# Tuning a minibinder against a Neisseria YiiD domain

The target is a YiiD C-terminal domain-containing protein from Neisseria sp.: MTPQELQHFLHTHIPATAALQLEVTACNGGSVGMNMPHAPNRNHKNTVFGGSISLAATTCGWAAAHLLCPEAQGNIVIQESRFRYLQPALNGLQLTAETPSEEETAAFRTMLAETGKGKISLKVNVFSDGLPVAVMQGRYVALAAKD

The starting design is a 94-residue minibinder: SNSITYIIDLSSLEEPEIRVAYLRYKLVRAGFDMTKIGMQFDEDKKTLSMKMGAASLKDLYELRDFLAARAEGNELVKLVLAATKAEIEHKKSQ

The two are predicted to dock like this:
């Protein structure tokens, strides 16, 4: 799956990502890189609105989970998220989900296959101009929706 | 089979964890598969561990070339580049 294909999928099925102009800049083997521009996401202080940061980070973790477990066919939801806002974002965002271990990925996929519900925790780092602006810890659940 | 692990001392850098996180982002953006390149920062020791699963010299060469192009003015990249070059020479000697 190319970055452009993943971006189109996200914009089509999650229209808020299109409205906020979320971009997929890389996707390879569960590694996801994303950008989000400042202008449509600015707040009253002309920094990036915290809600846009949380949308972008949540979507980045979702995309990573999707790439790690394609057999879930996008039947993935976030169960819990914890955000730490470190400093204001004065320009656009750059995001990536940290890649889990092979053991964590295998457990995620095996749990889905054996029980119909797989769980994984992912960390997303958010930057603006190379400065850290937020960190999110997200728990994602993949569901076997077959039959 | 044989994983490669090498460690870089980052105790001389300010905010090494943040710098490592940003380098990880840069690698992801460049198309590296981070399921095959482990980057683990130890806050207590101020060290970065690089782990390459059944990685060939090809993967090390690709990482080296990426780092070399970005080392000017970036102390973290210089340190990781030096360690990656040393690991390449170690593997070639086996």
């Amino acid at each position: 799956m190319t970055p452009q294909e993943l971006q189109h999928f996200l914009h089509t099925h999650i229209p808020a990502t299109a409205a906020l102009q979320l971009e997929v800049t890389a996707c390879n083997g569960g590694s996801v890189g994303m950008n989000m521009p400042h202008a449509p996401n600015r707040n009253h202080k002309n920094t990036v609105f915290g809600g846009s940061i949380s949308l972008a980070a949540t979507t980045c973790g979702w995309a990573a989970a999707h790439l790690l477990c394609p057999e879930a066919q996008g039947n993935i939801v976030i169960q819990e998220s914890r955000f730490r806002y470190l400093q204001p974002a004065l320009n656009g965002l750059q995001l990536t989900a940290e890649t889990p271990s092979e053991e964590e990925t295998a457990a995620f996929r095996t749990m889905l296959a054996e029980t119909g519900k797989g769980k994984i925790s992912l960390k997303v780092n958010v930057f603006s101009d190379g400065l850290p602006v937020a960190v999110m810890q997200g728990r994602y659940v993949a569901l076997a929706a077959k039959d | 089979s044989n994983s490669i692990t090498y460690i870089i001392d980052l105790s001389s850098l300010e905010e090494p964890e943040i710098r490592v996180a940003y380098l990880r982002y840069k690698l992801v953006r460049a198309g590296f598969d981070m399921t095959k390149i482990g980057m683990q920062f130890d806050e207590d020791k101020k060290t970065l561990s690089m782990k390459m699963g059944a990685a060939s010299l090809k993967d090390l060469y690709e990482l080296r070339d990426f780092l070399a192009a970005r080392a000017e003015g970036n102390e973290l990249v210089k340190l990781v580049l030096a360690a990656t070059k040393a690991e390449i020479e170690h593997k070639k000697s086996q």

The binder lays its first helix across a set of target strands, meeting Asn35, Gln94 to Thr96, Asn125 and Phe127. The loop after that helix reaches the target's Asn28, Ser31 and Thr99. Every structure and every shift in binding described here comes from computation, not experiment.

Each design adds swaps to the best binder so far, called the working design, and is compared with it.

## Design 1: Glu17Tyr/Tyr25Phe

Both binder residues sit on the first helix. Glu17 grazes the target's Lys123, while Tyr25 hydrogen-bonds to Asn35 and rests against Gln94, Leu95 and Thr96. The pair ranks worse, with no reliable placement on the target. Phenylalanine lacks the hydroxyl for that bond, but either swap could be responsible.

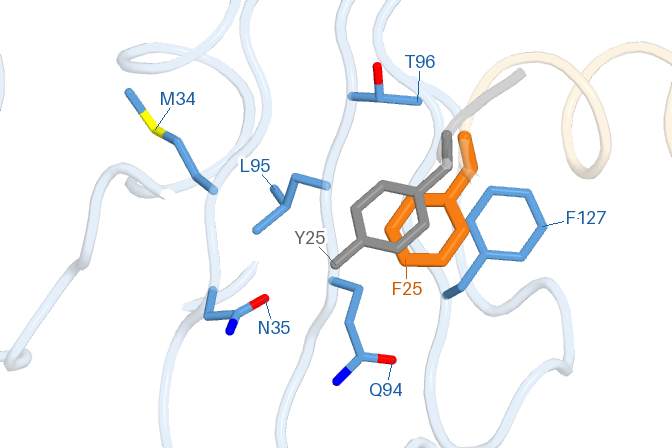
Tyr25Phe near the target's Asn35 and Gln94 to Thr96, with the old side chain gray, the new one orange and target residues blue. The close-ups each come from a single predicted structure, whose polar contacts are dashed; some don't hold up in repeat predictions, and the text doesn't count them.

## Design 2: Tyr22Phe

Tyr22, on the same helix, lies against the target's Phe127 and Gly130. Removing its hydroxyl ranks worse and leaves the binding pose uncertain. The starting contacts don't explain this, since that hydroxyl has no evident partner.

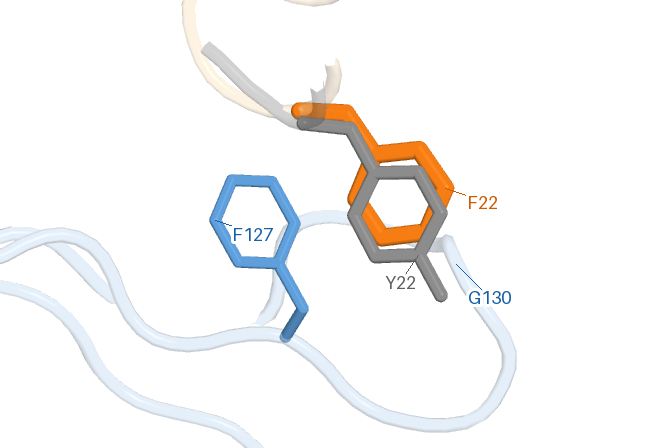
Tyr22Phe beside the target's Phe127 and Gly130.

## Design 3: Tyr25Asp

A short, charged side chain replaces the tyrosine that spans the target's Asn35 and Gln94 to Thr96. The result ranks worse, and no convincing complex emerges. Aspartate probably can neither reach Asn35 nor cover the surface the ring did.

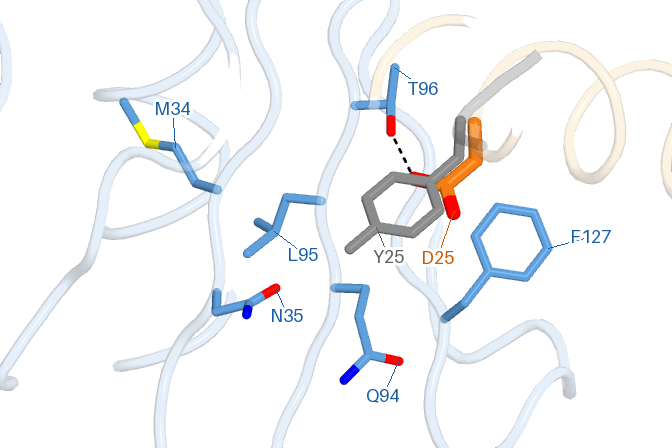
Tyr25Asp with the target's Asn35, Gln94, Leu95 and Thr96.

## Design 4: Met34Phe

In the binder's loop, Met34 touches the target's Ser31 and hydrogen-bonds to it through the backbone. Phenylalanine here ranks worse, with no dependable pose. A rigid ring may fit poorly where flexible methionine could adapt.

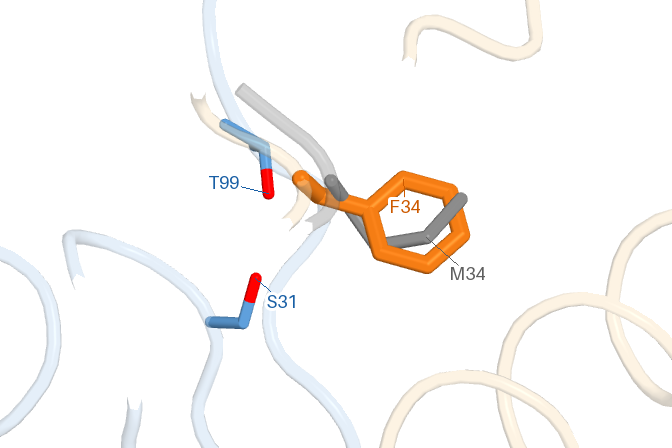
Met34Phe near the target's Ser31 and Thr99.

## Design 5: Asp33Glu

The loop's Asp33 leans on the target's Asn28, and glutamate keeps its charge while adding a carbon. This design ranks worse. Its position on the target is unresolved, so the cause is unclear.

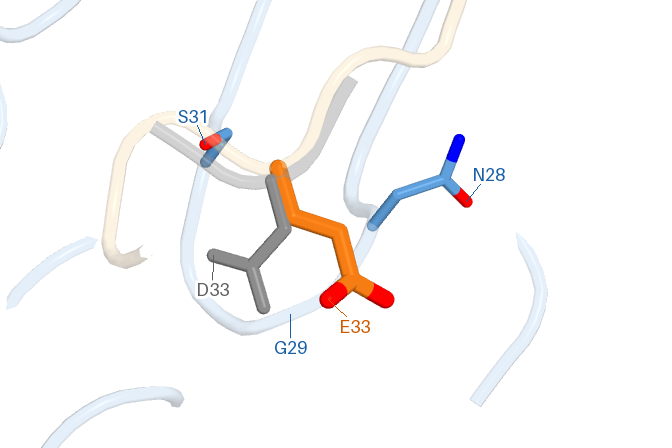
Asp33Glu beside the target's Asn28, Gly29 and Ser31.

## Design 6: Glu17Asp/Tyr25Ala

These swaps shorten Glu17, at the fringe of the target's Lys123, and cut Tyr25 back from Asn35 and Gln94 to Thr96. Together they rank worse, without a trustworthy pose. Losing the ring and its hydrogen bond is the likelier cause, though the swaps aren't tested separately.

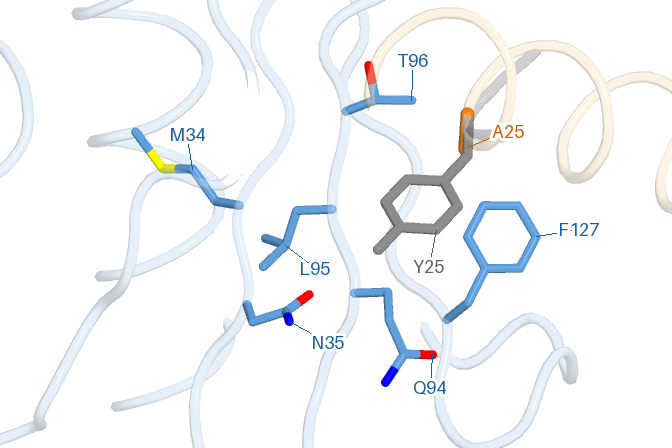
Tyr25Ala, laid onto the earlier design's pose, near the target's Asn35 and Gln94 to Thr96.

## Design 7: Arg29Gln

Near the end of the first helix, Arg29 only brushes the target's Thr25, Ala26 and Asn35. Glutamine ranks far better, and this becomes the working design.

Gln29 hydrogen-bonds to Thr25 and Asn35, and the binder's Tyr22 gains a hydrogen bond to the target's Gln94. A shorter, neutral amide that both donates and accepts hydrogen bonds seems to suit this polar patch, perhaps letting the whole helix settle.

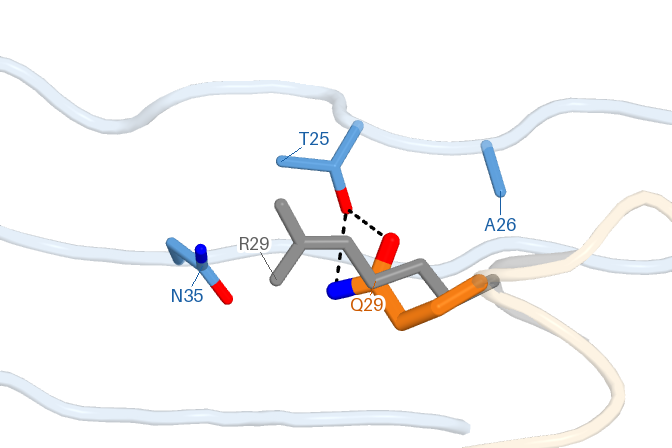
Arg29Gln with the target's Thr25, Ala26 and Asn35.

## Design 8: Gly38Arg

Gly38, on the binder's second strand, has no lasting contact with the target. With arginine there the design ranks better, and the swap is carried forward.

Arg38 forms a salt bridge with the target's Glu102 and hydrogen-bonds to the backbone of Pro100. Its length and positive charge likely extend the interface to a spot glycine can't reach. The binder's Met34 also shifts, easing off Ser31 and gaining a backbone hydrogen bond to the target's Thr99.

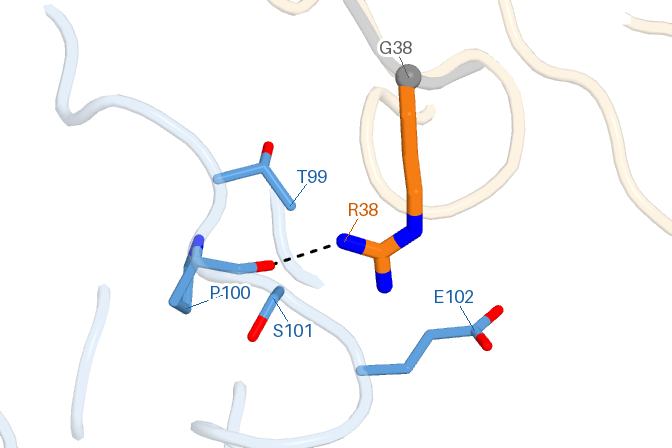
Arg38 in place of Gly38, beside the target's Thr99 to Glu102.

## Design 9: Asp33His

In the working design, Asp33 sits against the target's Asn28 and Gly29. Histidine ranks far worse.

It keeps those contacts, but the surrounding loop changes. The binder's Gly31 loses its backbone hydrogen bond to Asn28, and both Met34 and Thr35 let go of the target's Thr99, with Met34 returning against Ser31. The cost may lie in this rearrangement.

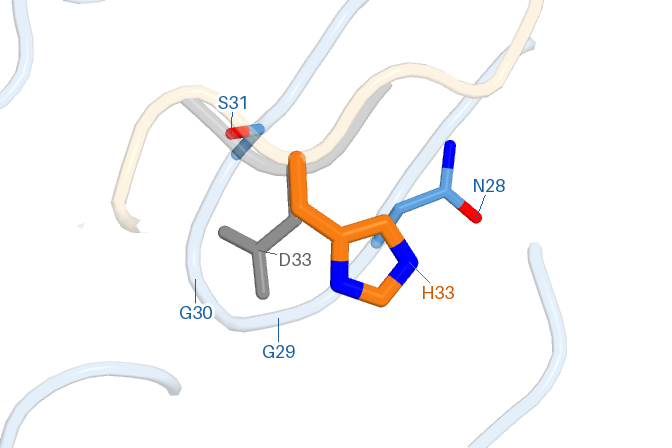
Asp33His next to the target's Asn28 to Ser31.

## Design 10: Asp33Ser

Here a small, neutral serine takes Asp33's place against the target's Asn28 and Gly29. It ranks worse. Ser33 still meets Asn28 and adds a hydrogen bond to the backbone of Gly29, while the binder's Met34 regains contact with Ser31. Nothing in these contacts accounts for the drop, and an extra hydrogen bond is evidently no guarantee.

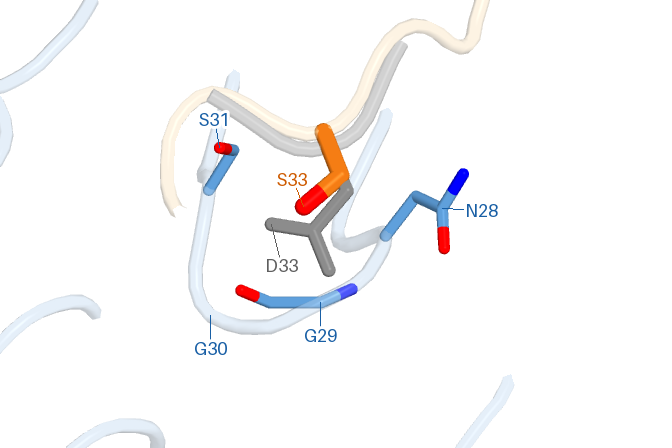
Asp33Ser alongside the target's Asn28 to Ser31.

## Design 11: Arg24Gln/Gln29Ala

On the first helix, Arg24 makes a salt bridge with the target's Glu98, and Gln29 hydrogen-bonds to Thr25. Swapping both ranks far worse.

Gln24 hardly reaches Glu98, and Ala29 only skims Ala26. The binder also loses the Tyr22 bond to Gln94, the Met34 bond to Thr99 and Ala21's contact with Phe127, although Arg38 picks up Ser101. Removing polar anchors probably loosens the helix, but the blame can't be divided between the swaps.

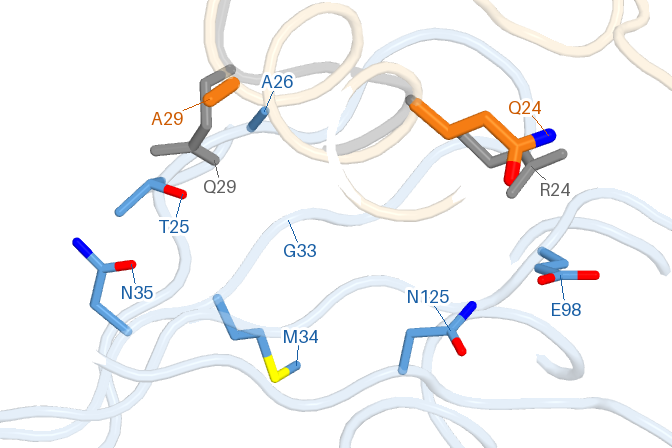
Arg24Gln/Gln29Ala with the target's Thr25, Ala26, Asn35 and Glu98.

## Design 12: Ala21Phe/Tyr22Leu

The binder's Ala21 nestles against the target's Asn125 and Phe127, while Tyr22 covers Phe127 and Gly130 and bonds to Gln94. The double swap ranks far worse and yields no credible pose. Phenylalanine may crowd a space sized for alanine, leucine may be a poor substitute for a flat ring, or both.

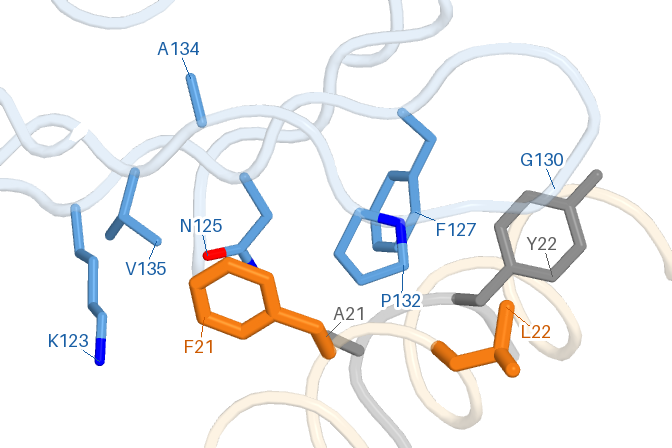
Ala21Phe/Tyr22Leu near the target's Asn125, Phe127 and Gly130.

## Design 13: Ala21Leu/Tyr22Arg

The same binder pair, flanking the target's Phe127, now becomes a branched hydrophobe and a long cation. This ranks far worse, and the binder can't be placed with confidence. As in design 12, position 21 grows while position 22 loses its ring, so the two effects remain entangled.

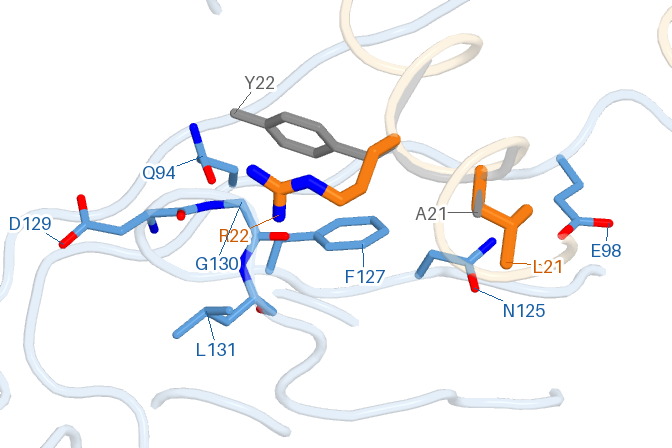
Ala21Leu/Tyr22Arg, laid onto the earlier design's pose, near the target's Gln94, Asn125, Phe127 and Gly130.

## Design 14: Ile18Phe/Thr84Val

Ile18, on the first helix, touches the target's Pro132, while Thr84, on the third, makes no persistent target contact. The combination ranks better, so both swaps join the working design.

Phe18 spreads across Leu86, Pro132 and Val135, a hydrophobic patch that plausibly suits a broad ring. Val84 stays out of the interface, and the binder's Met34 loses its bond to Thr99. Phe18 is the more obvious explanation, but an effect of Val84 on the binder's fold can't be excluded.

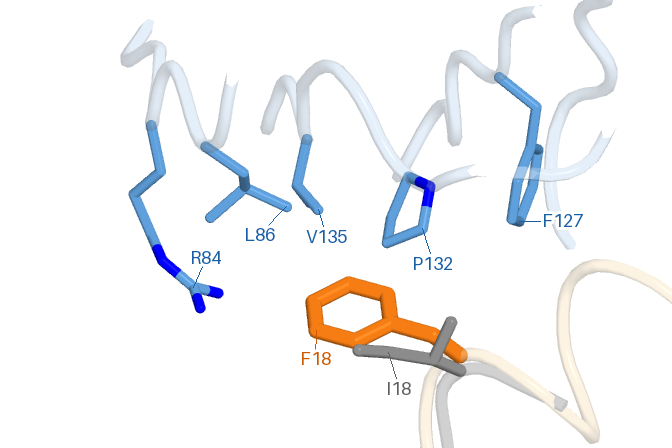
Ile18Phe with the target's Leu86, Pro132 and Val135.

## Design 15: Tyr25Phe

This time the binder's Tyr25, bonded to the target's Asn35 and resting on Gln94 to Thr96, loses its hydroxyl with no other swap. The design ranks far worse.

Phe25 covers the same strand, but the Asn35 bond is gone, as is Tyr22's bond to Gln94. The ring alone appears insufficient, which fits every earlier replacement of Tyr25.

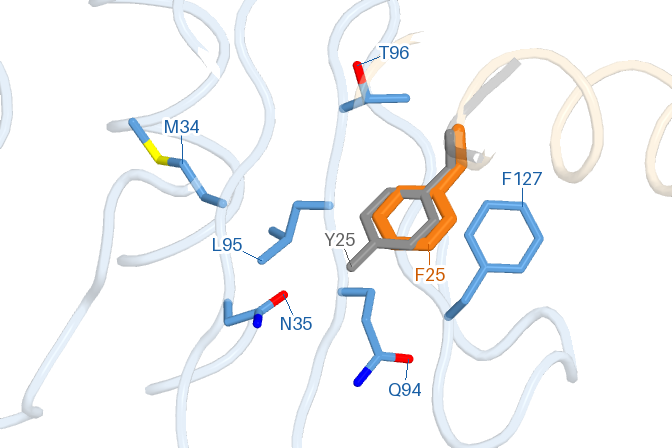
Tyr25Phe beside the target's Asn35 and Gln94 to Thr96.

## Design 16: His90Tyr

His90 lies on the binder's third helix, clear of the target. Tyrosine ranks about the same and isn't kept. It finds no target contact either, which is probably why little changes.

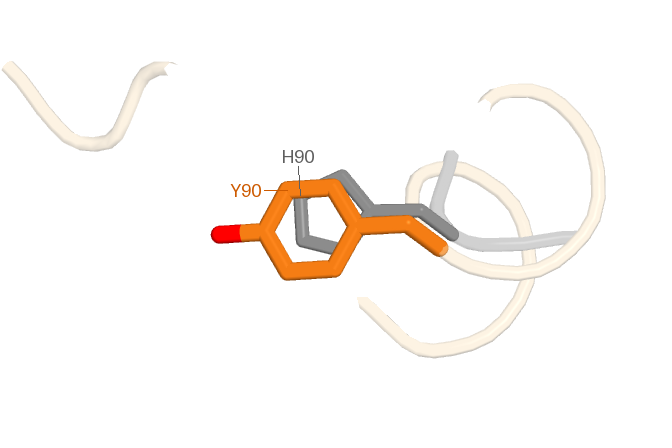
His90Tyr, with no target residue close enough to draw.

## Design 17: Tyr22Phe

The swap from design 2 returns, now that Tyr22 bonds to the target's Gln94 as well as touching Phe127 and Gly130. It ranks about level, and tyrosine stays.

Phe22 loses the hydrogen bond but lies against Gln94, Phe127 and Gly130. The ring seems to do most of the work here. The starting design may simply have had less margin for small changes.

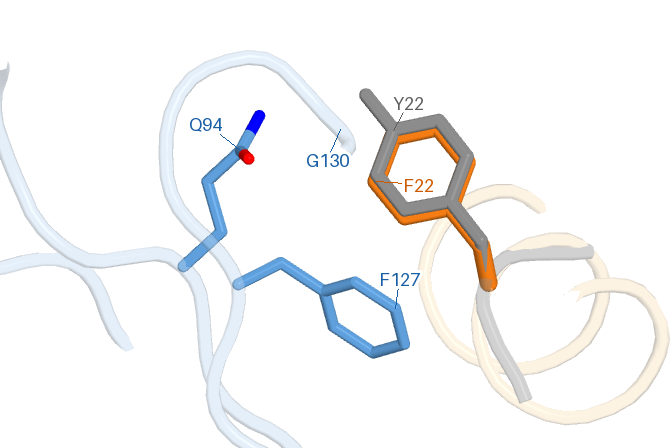
Tyr22Phe with the target's Gln94, Phe127 and Gly130.

## Design 18: Asp33Phe

The binder's Asp33, now touching just the target's Asn28, gives way to a large aromatic. The ranking is essentially unchanged, so the working design stands.

Phe33 meets Asn28 and Gly29. Backbone hydrogen bonds to Asn28 now come from the binder's Val28 and Phe32 instead of Gly31, and Thr35 leaves the target's Thr99. Gains and losses may cancel. Given the earlier swaps here, neither size nor charge offers a simple rule.

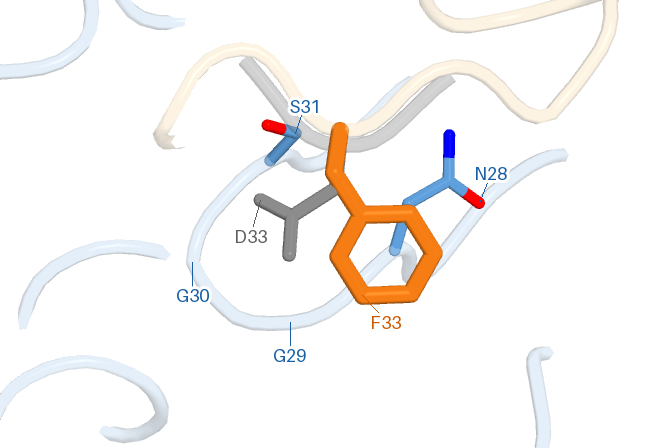
Asp33Phe beside the target's Asn28 to Ser31.

## The final design

Design 14 is the best overall, carrying Ile18Phe/Arg29Gln/Gly38Arg/Thr84Val. It ranks far better than the start, and its interface is predicted with confidence.

Its sequence is: SNSITYIIDLSSLEEPEFRVAYLRYKLVQAGFDMTKIRMQFDEDKKTLSMKMGAASLKDLYELRDFLAARAEGNELVKLVLAAVKAEIEHKKSQ

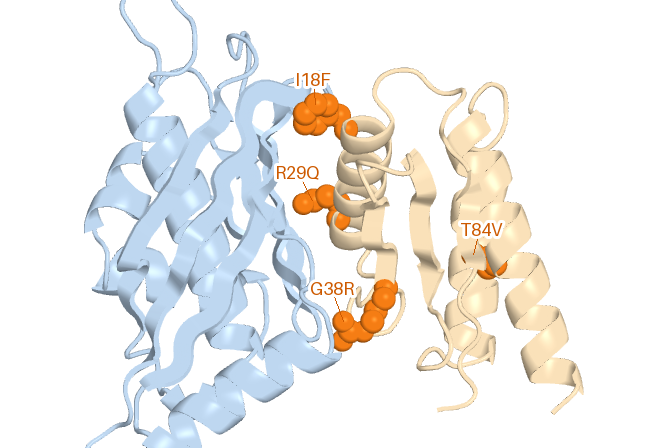
The final complex, with the target pale blue, the binder pale orange and side chains that differ from the start as orange spheres.

## What this target wants

The predictions favor a helix anchored by polar contacts. Binder position 25 calls for tyrosine, with its ring on the target's Gln94 to Thr96 and its hydroxyl at Asn35. Position 29 favors glutamine, bonded to the target's Thr25. Arginine at 38 adds a salt bridge to Glu102, and Arg24 supplies another to Glu98, though it was never swapped alone.

Aromatics appear to suit the helix's earlier turns. Phe18 covers the target's Leu86, Pro132 and Val135, and position 22 lies against Phe127, where tyrosine is safer than phenylalanine across both settings tested.

The predictions argue against replacing Tyr25, or enlarging Ala21 while removing the ring at 22. They also favor leaving the binder's loop alone: phenylalanine at 34 ranks worse, and nothing tried at 33 improves on aspartate.